# Fitting a helical minibinder to phospholipase D

A tryptophan sits on a β-strand in the binding site of this phospholipase D, from an unclassified Candidatus Epulonipiscium, offering a broad aromatic surface among charged neighbours. The target sequence, possibly one domain of the enzyme, faces a 94-residue minibinder. All structures and binding outcomes here come from computation, and none has been measured.

Target: MNIEIVPAVNEAKQDYAENEILFENIKPKIISQLKIAKYTIWIAVAWFTDIDIYNELIEKKAQGVNIRIITSDELSNRRLLEKLNKFDLVKIPIQGSNRLHNKFCIIDLEYVMHGSYNWSKNAINNKETWQIFKSREMAEEFSNQFLKLYTEYKDTDHKDIAHKDAVYAKYNFLDFKDTTQHKNNELNFWNV

Starting binder: DDDDDDDDDEAIERLKQRLRQLLRQLELARRLKKDKNPRTRKVAKEVLENMLEDVENDDDDEDLEDEDDFDDELGGEIRSLFTEIKELLREFDE

Computed backbone of the complex, before any changes:
Amino acid sequence: MNIEIVPAVNEAKQDYAENEILFENIKPKIISQLKIAKYTIWIAVAWFTDIDIYNELIEKKAQGVNIRIITSDELSNRRLLEKLNKFDLVKIPIQGSNRLHNKFCIIDLEYVMHGSYNWSKNAINNKETWQIFKSREMAEEFSNQFLKLYTEYKDTDHKDIAHKDAVYAKYNFLDFKDTTQHKNNELNFWNV
Amino acid sequence: DDDDDDDDDEAIERLKQRLRQLLRQLELARRLKKDKNPRTRKVAKEVLENMLEDVENDDDDEDLEDEDDFDDELGGEIRSLFTEIKELLREFDE
């Protein structure tokens, strides 16, 4: 008796996509979600070498969408690097065995995509999980994290590597452990 | 090819793209200002202000500042939109 009510609502509106999990056809779904963006596309992904996804971003940039990309600064990203430099790109350096390992995208402060799928050619052949939320609250959480990473590493996109190394040596690596997290424990991003 | 015409077209297209970006940011700001959730308005203000700082910093690059002659009308529209968005974002606060 209760079964017949829900399917009609889901098919009448696109709200059925508020929380969707995929194990197959992830790349086409990423591209279709990028196509609906009107205002912003913010991407944090360890590997970004997929040319089809890149081409979609070029089209959205031409439409006036604000596009920001954070990737890991490692050899596997070099194949698309010159093309990605057309965007606002921040590269996070590898420190020992630590590196950017995120794979998420925020669209219009409203949608979030995340999971195990890197935006690379080889990811099509892997067993991956990808999730898409339509959730203002989750988009706000991911945007806050994106801005922390973006702001922290944006200064390192100067061309002169020797100057960047000198700045890091002089400041002995920024210690972020002390500043915001202790003060924000009480708030936990639930602002008053 | 003729460098004069190609260079002018490229500069105008960059300004048109910047104008398109600001128009979309204004639309987003107008939409989110009407959101009933105060947390959403606060976060939206912070996000939009950060995006505007990024645009403002690109314009402040003195090495690339050249010229503004052939851009007076588009440049004026861009500055007007930038100002309008900033004023709208201030209205997000009480």

The binder's first helix runs along the target's Tyr39 loop and the backbone from Lys61 to Gly64. Its second helix crosses the target's Trp42, between Glu140 and Arg68. Each mutant is made from, and compared with, the best design so far, called the parent.

## The helices facing Tyr39 and Arg68

The mutant with methionine in place of Leu28 and tyrosine in place of Asn50 behaves, in prediction, as a severely compromised binder. In the parent, Leu28 on the first helix rests against the target's Tyr39, and Asn50 on the second hydrogen-bonds to the target's Arg68. The mutant has no reliable placement, and either substitution could be responsible.

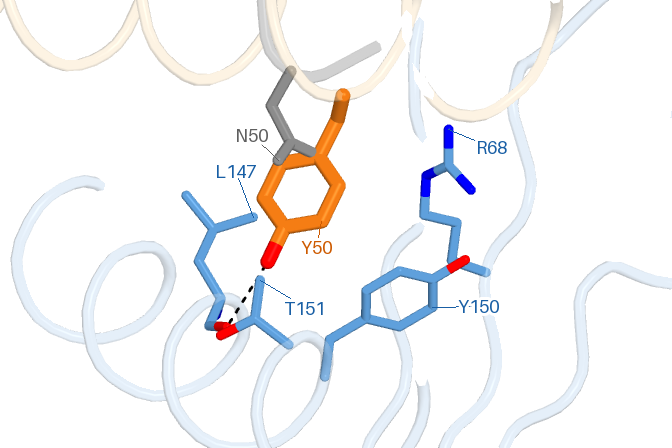
Tyrosine (orange) in place of Asn50 (gray), with the target's Arg68, Leu147, Tyr150 and Thr151 in blue. Each close-up shows one of several predicted models, with close polar atoms joined by dashes; the text counts only contacts that most of the models share.

With glutamine alone in place of Leu28, the story is much weaker predicted binding. The leucine's contact with the target's Tyr39 gives way to an uncertain binding mode. A polar amide is probably a poor substitute for hydrocarbon against this ring.

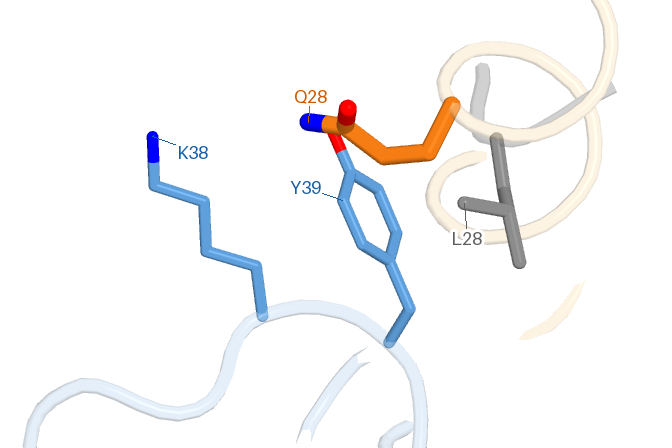
Glutamine in place of Leu28, overlaid on the parent's pose beside the target's Lys38 and Tyr39.

Consider arginine in place of Ala44. Relative to the parent, predicted affinity is sharply lowered. The alanine, on the second helix, only grazes the target's Leu109, and the mutant cannot be placed with confidence. A long, charged side chain may simply not fit beside that leucine.

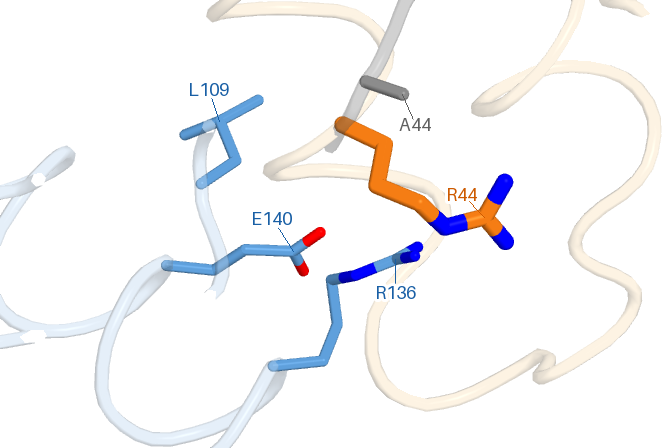
Arginine in place of Ala44, near the target's Leu109, Arg136 and Glu140.

For tryptophan in place of Leu28 together with alanine in place of Val47, predicted binding is far lower. The binder adopts a different pose, with the indole reaching beyond the target's Tyr39 to Thr40 and Asp108. On the second helix, the valine's contact with the target's Trp42 is replaced by the alanine's faint brush with Asn66. Added bulk, lost packing or both may be to blame.

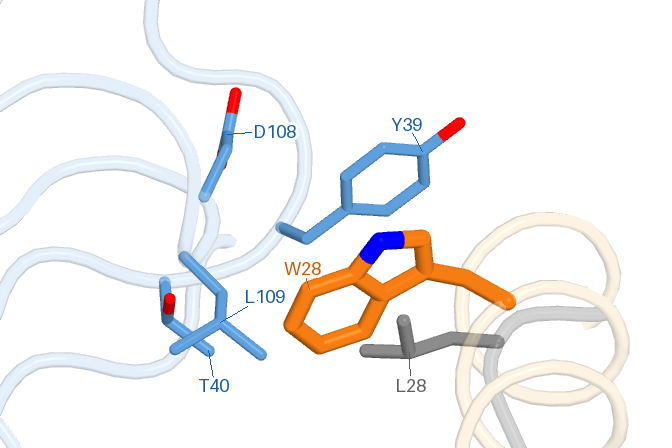
Tryptophan in place of Leu28, with the parent overlaid on the new pose, near the target's Tyr39, Thr40, Asp108 and Leu109.

Here is the call for glutamate in place of Arg31: predicted binding is steeply down. This first-helix arginine forms a salt bridge with the target's Glu110, though it also lies near the like-charged Arg136. The mutant finds no dependable pose. Reversing the charge could turn attraction to Glu110 into repulsion.

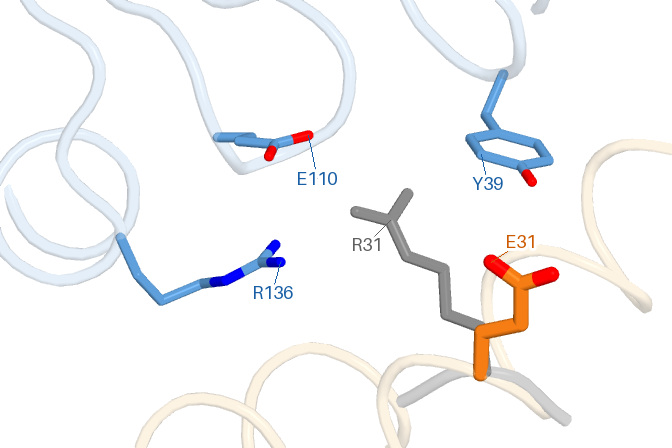
Glutamate in place of Arg31, overlaid on the parent's pose near the target's Tyr39, Glu110 and Arg136.

The mutant with asparagine in place of Arg31 and glutamate in place of Asn50 is modelled as a much poorer binder. Asparagine cannot keep the salt bridge to the target's Glu110. Glutamate might seem a natural partner for Arg68, but the binder's Asp54 already pairs with it. The pose is uncertain, and the two effects cannot be separated.

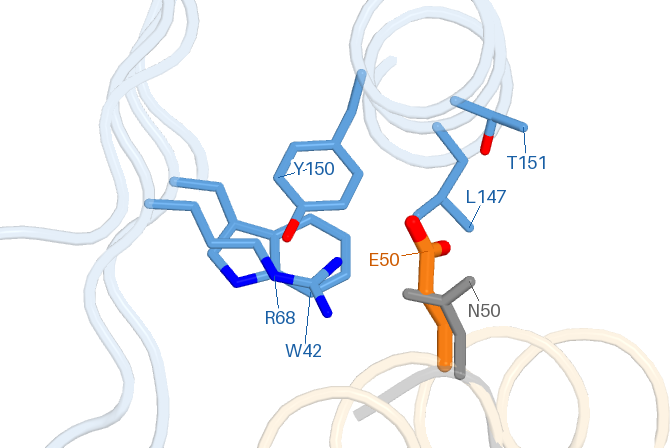
Glutamate in place of Asn50, overlaid on the parent's pose near the target's Trp42, Arg68, Leu147, Tyr150 and Thr151.

## From the Lys61 backbone across the site

With valine in place of Gln17, the picture is one of better predicted binding. The glutamine, on the first helix, hydrogen-bonds to the backbone of the target's Lys61, whereas valine lightly touches Lys61, Ala62 and Gly64. An exposed hydrogen bond competes with water and may be worth less than a compact nonpolar contact. This mutant becomes the parent.

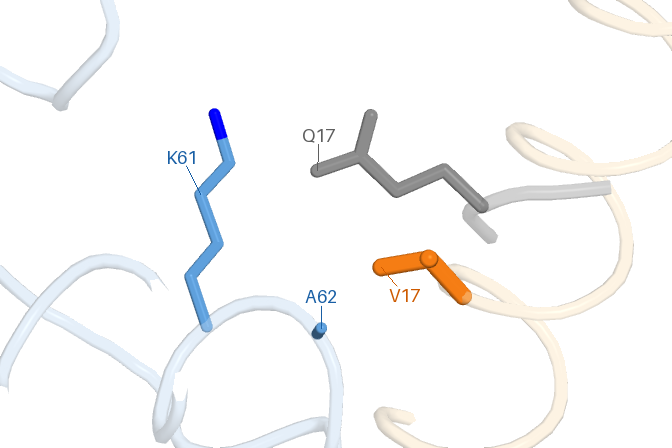
Valine in place of Gln17, beside the target's Lys61 and Ala62.

Consider leucine in place of both Arg31 and Val43. Predicted affinity is greatly lowered. Arg31 only skims the target's Tyr39 in this parent, and leucine sits more fully against the ring. On the second helix, Leu43 keeps the valine's contact with the target's Glu140 and adds Ser143. However, the binder's Met51 leaves Trp42, so the local gains may come at the expense of the overall fit.

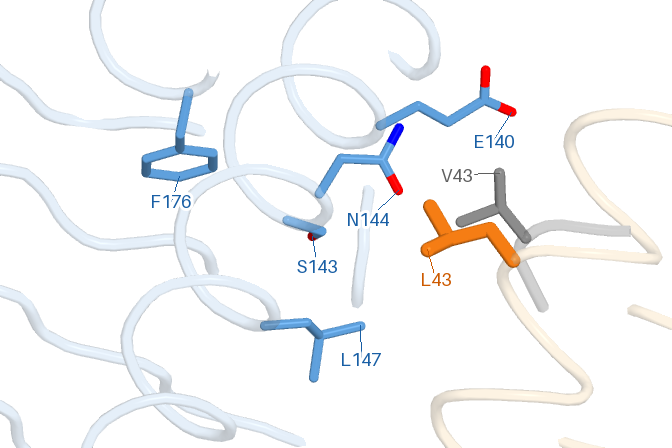
Leucine in place of Val43, near the target's Glu140, Ser143, Asn144, Leu147 and Phe176.

For phenylalanine in place of Leu28, predicted binding is lower. The ring keeps the contact with the target's Tyr39 and adds Asp108, but the pose shifts. The binder's Gln25 gains backbone hydrogen bonds, while its Arg39 loses a salt bridge to Glu140 and its Thr40 leaves Arg136. In this parent, the larger side chain seems to unseat the second helix.

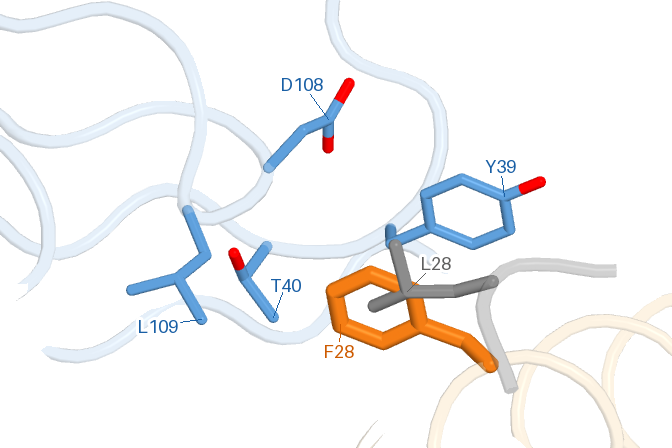
Phenylalanine in place of Leu28, near the target's Tyr39, Thr40, Asp108 and Leu109.

The call for valine in place of Glu27 is that predicted binding is far down. This first-helix glutamate both lies against the target's Tyr39 and hydrogen-bonds to it, and the mutant has no trustworthy pose. Valine is shorter and cannot form that bond, which suggests that reach and polarity matter here.

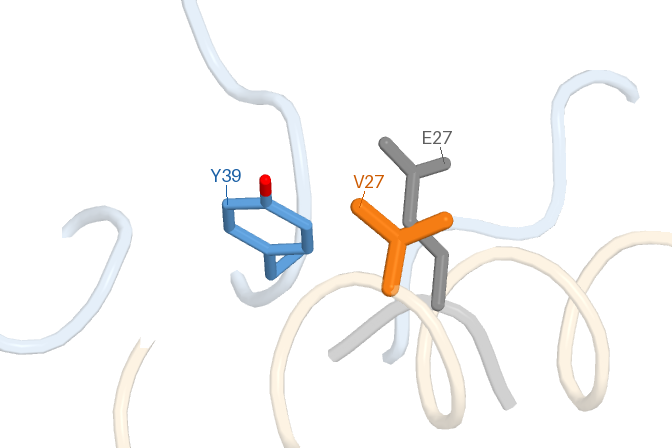
Valine in place of Glu27, beside the target's Tyr39.

The mutant with tyrosine in place of Asn50 and isoleucine in place of Leu74 is predicted to be a badly compromised binder. Asn50 hydrogen-bonds to the target's Arg68, while Leu74, on the fourth helix, has no lasting target contact. The mutant's placement is unresolved. Tyrosine is the likelier cause, since both mutants carrying it fare poorly, but it is never tested alone.

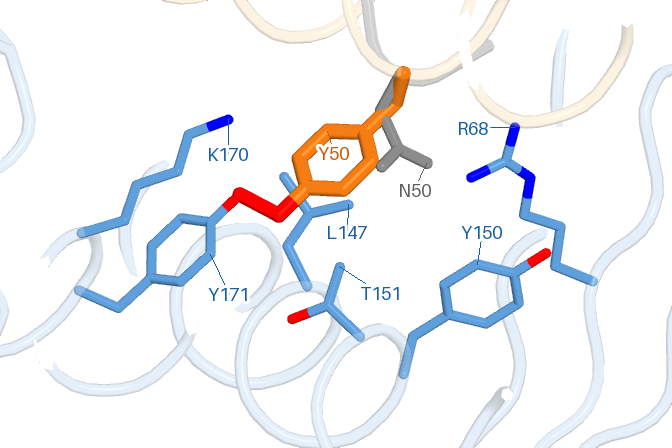
Tyrosine in place of Asn50, near the target's Arg68, Leu147, Tyr150, Thr151, Lys170 and Tyr171.

## The rim and the supporting scaffold

With leucine in place of Lys42, the upshot is about the same predicted binding. Neither side chain at this second-helix position holds a persistent target contact. The binder's Asp54 loses a hydrogen bond to the target's Tyr150 at no evident cost. The parent keeps its lysine.

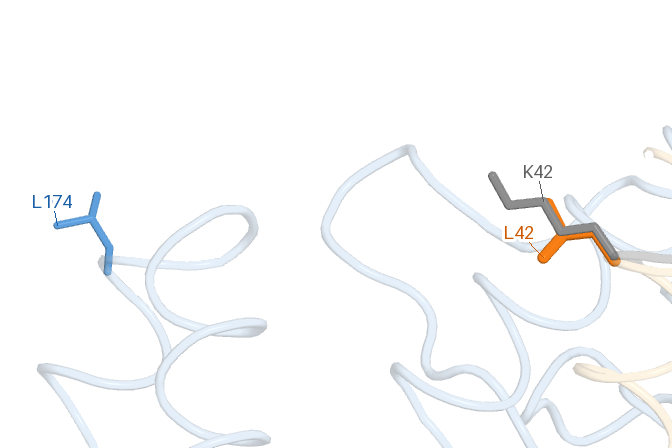
Leucine in place of Lys42, near the target's Leu174.

Consider valine in place of the binder's Asp61. Predicted affinity is raised. Neither residue, on the third helix, makes regular contact with the target. Elsewhere, the binder's Arg39 settles against Glu141 and its Asn50 against Leu147, while Asp54 loses its bond to Tyr150. Removing a charge from this acidic stretch may help indirectly, but the contacts do not establish why. Val61 joins Val17 in the parent.

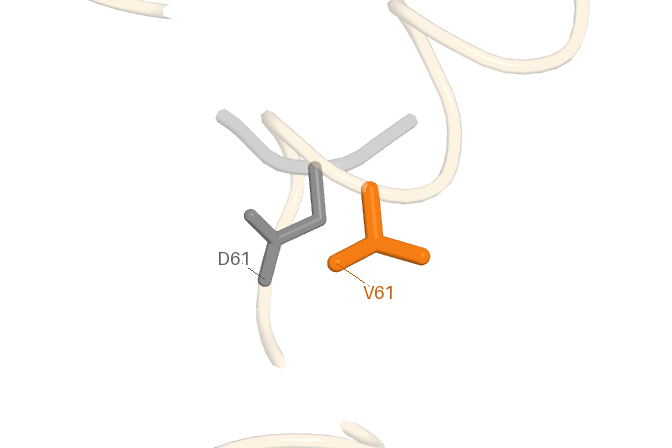
Valine in place of Asp61, with no target residue near enough to show.

For proline in place of Lys36, predicted binding holds steady. The position lies in the loop between the first two helices and engages the target with neither side chain. The loop apparently tolerates proline's rigidity, but the substitution is not kept.

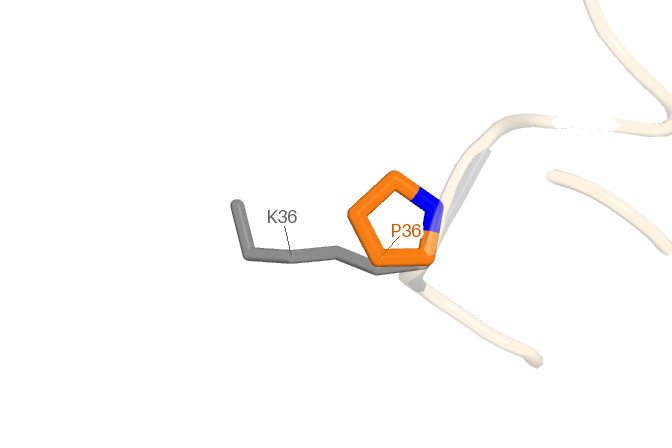
Proline in place of Lys36, with the parent overlaid on the new pose and no target residue within range.

## Around Tyr39 and Trp42, and farther out

Here is the call for valine in place of Arg18 together with phenylalanine in place of Leu28: predicted binding is up. Position 18, on the first helix, has no sustained target contact before or after. Phe28 again adds the target's Asp108 to the Tyr39 contact. The binder's Leu32 now meets Leu109 and its Asn50 nestles against Trp42 and Arg68, although Met51 leaves Trp42 and Arg39 lets go of Glu137 and Glu141.

Phenylalanine was unfavorable earlier, without Val18 or Val61, so its effect may depend on the rest of the binder. Neither new substitution can be credited alone, and both pass into the parent.

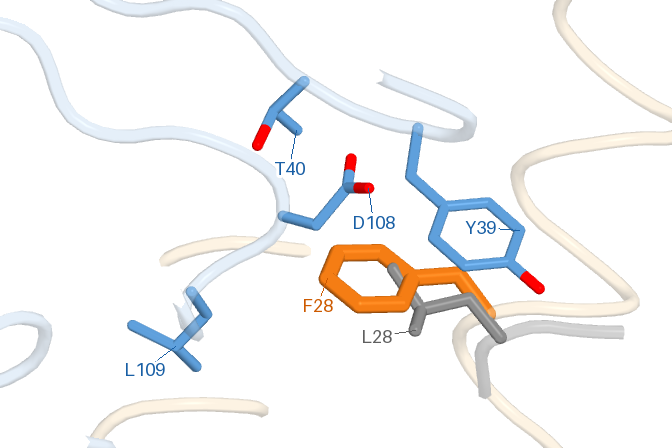
Phenylalanine in place of Leu28, with the parent overlaid on the new pose, near the target's Tyr39, Thr40, Asp108 and Leu109.

The mutant with isoleucine in place of Asp69 behaves, in prediction, like its parent. This loop position stays clear of the target, and new contacts from the binder's Arg39 and Val43 to Phe176 bring no clear benefit. Removing an acidic residue evidently does not always help, and Asp69 stays.

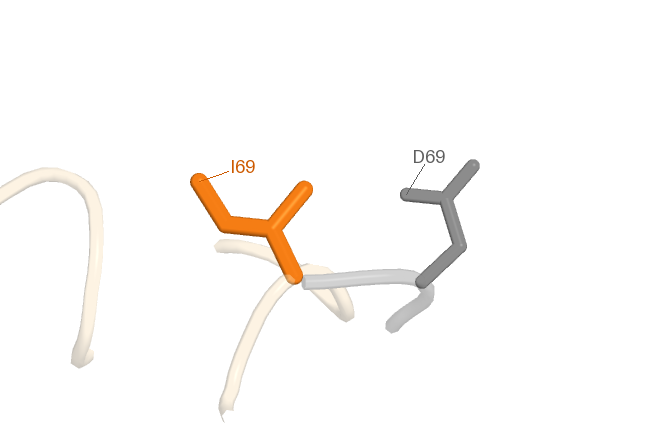
Isoleucine in place of Asp69, too far from the target for any of its residues to appear.

With alanine alone in place of Val47, the verdict is much worse predicted binding. Valine touches both Trp42 and Leu109 of the target, while alanine reaches only Trp42. The binder's Asn50 also leaves Trp42 and Leu147, and its Arg39 loses the Glu140 salt bridge. A new bridge from its Asp35 to Arg136 does not compensate. Valine probably fills a hydrophobic space that seats the whole helix.

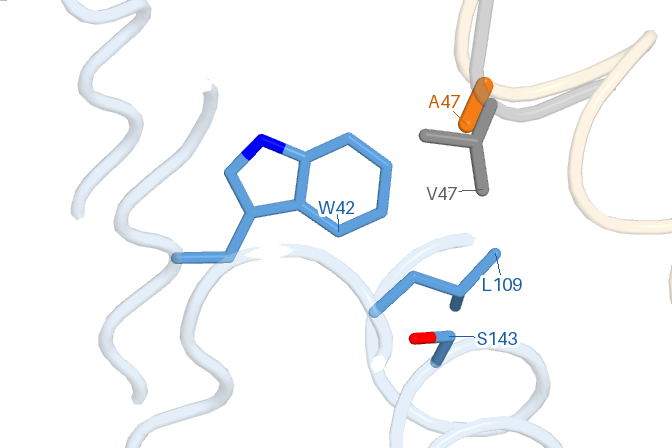
Alanine in place of Val47, near the target's Trp42, Leu109 and Ser143.

Consider leucine in place of Asp3 with methionine in place of Val47. Predicted affinity is lowered. Position 3, early in the first helix, remains out of contact. Methionine keeps both Trp42 and Leu109 of the target, but the pose shifts: the binder's Asn50 leaves Trp42 and Leu147, and its Glu53 loses a salt bridge to Lys154. The longer side chain may displace the helix, though Leu3 could also contribute. The parent stands.

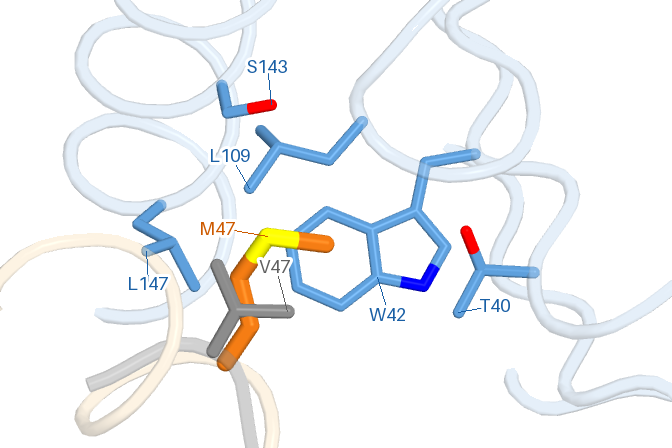
Methionine in place of Val47, with the parent overlaid on the new pose, near the target's Thr40, Trp42, Leu109, Ser143 and Leu147.

## The whole interface

The best design carries valine in place of Gln17, Arg18 and Asp61, and phenylalanine in place of Leu28. It is predicted to bind far better than the starting binder, with a confidently modelled interface.

Final binder: DDDDDDDDDEAIERLKVVLRQLLRQLEFARRLKKDKNPRTRKVAKEVLENMLEDVENDDDVEDLEDEDDFDDELGGEIRSLFTEIKELLREFDE

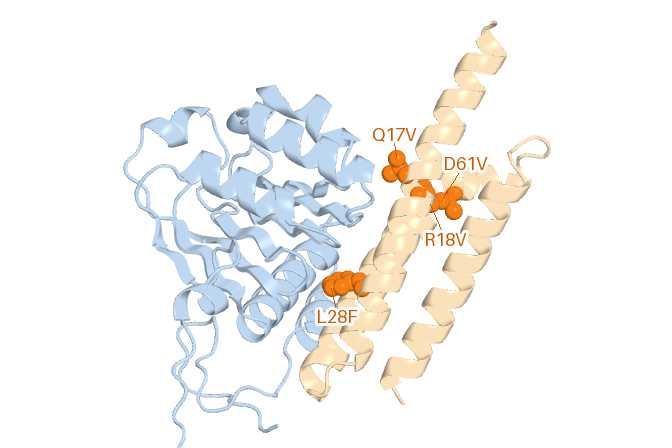
The final complex, with the target in pale blue, the binder in pale orange and the substituted side chains as orange spheres.

On the first helix, the predictions favor surrounding the target's Tyr39 with a hydrogen-bonding glutamate at position 27, a nonpolar side chain at 28 and arginine at 31. That arginine ends up bonded to Tyr39 rather than Glu110, so its value may go beyond charge. Phenylalanine at 28 is favored only alongside Val18 and Val61. Compact valine suits position 17 against the target's Ala62, while the binder's Arg20 and Arg24 hold the target's backbone.

On the second helix, they favor valine at 47 between the target's Trp42 and Leu109, a small residue at 44, and asparagine at 50 against Arg68, although position 50 was changed only in double mutants. Untested salt bridges flank this core, joining the binder's Arg39 to Glu140, Glu46 to Lys170, Glu53 to Lys154 and Asp54 to Arg68.

The predictions argue against a polar amide at 28, a short hydrophobe at 27, a negative charge at 31, a long charged residue at 44 and a smaller side chain at 47. Above all, they disfavor gaining a local contact at the cost of unseating either helix.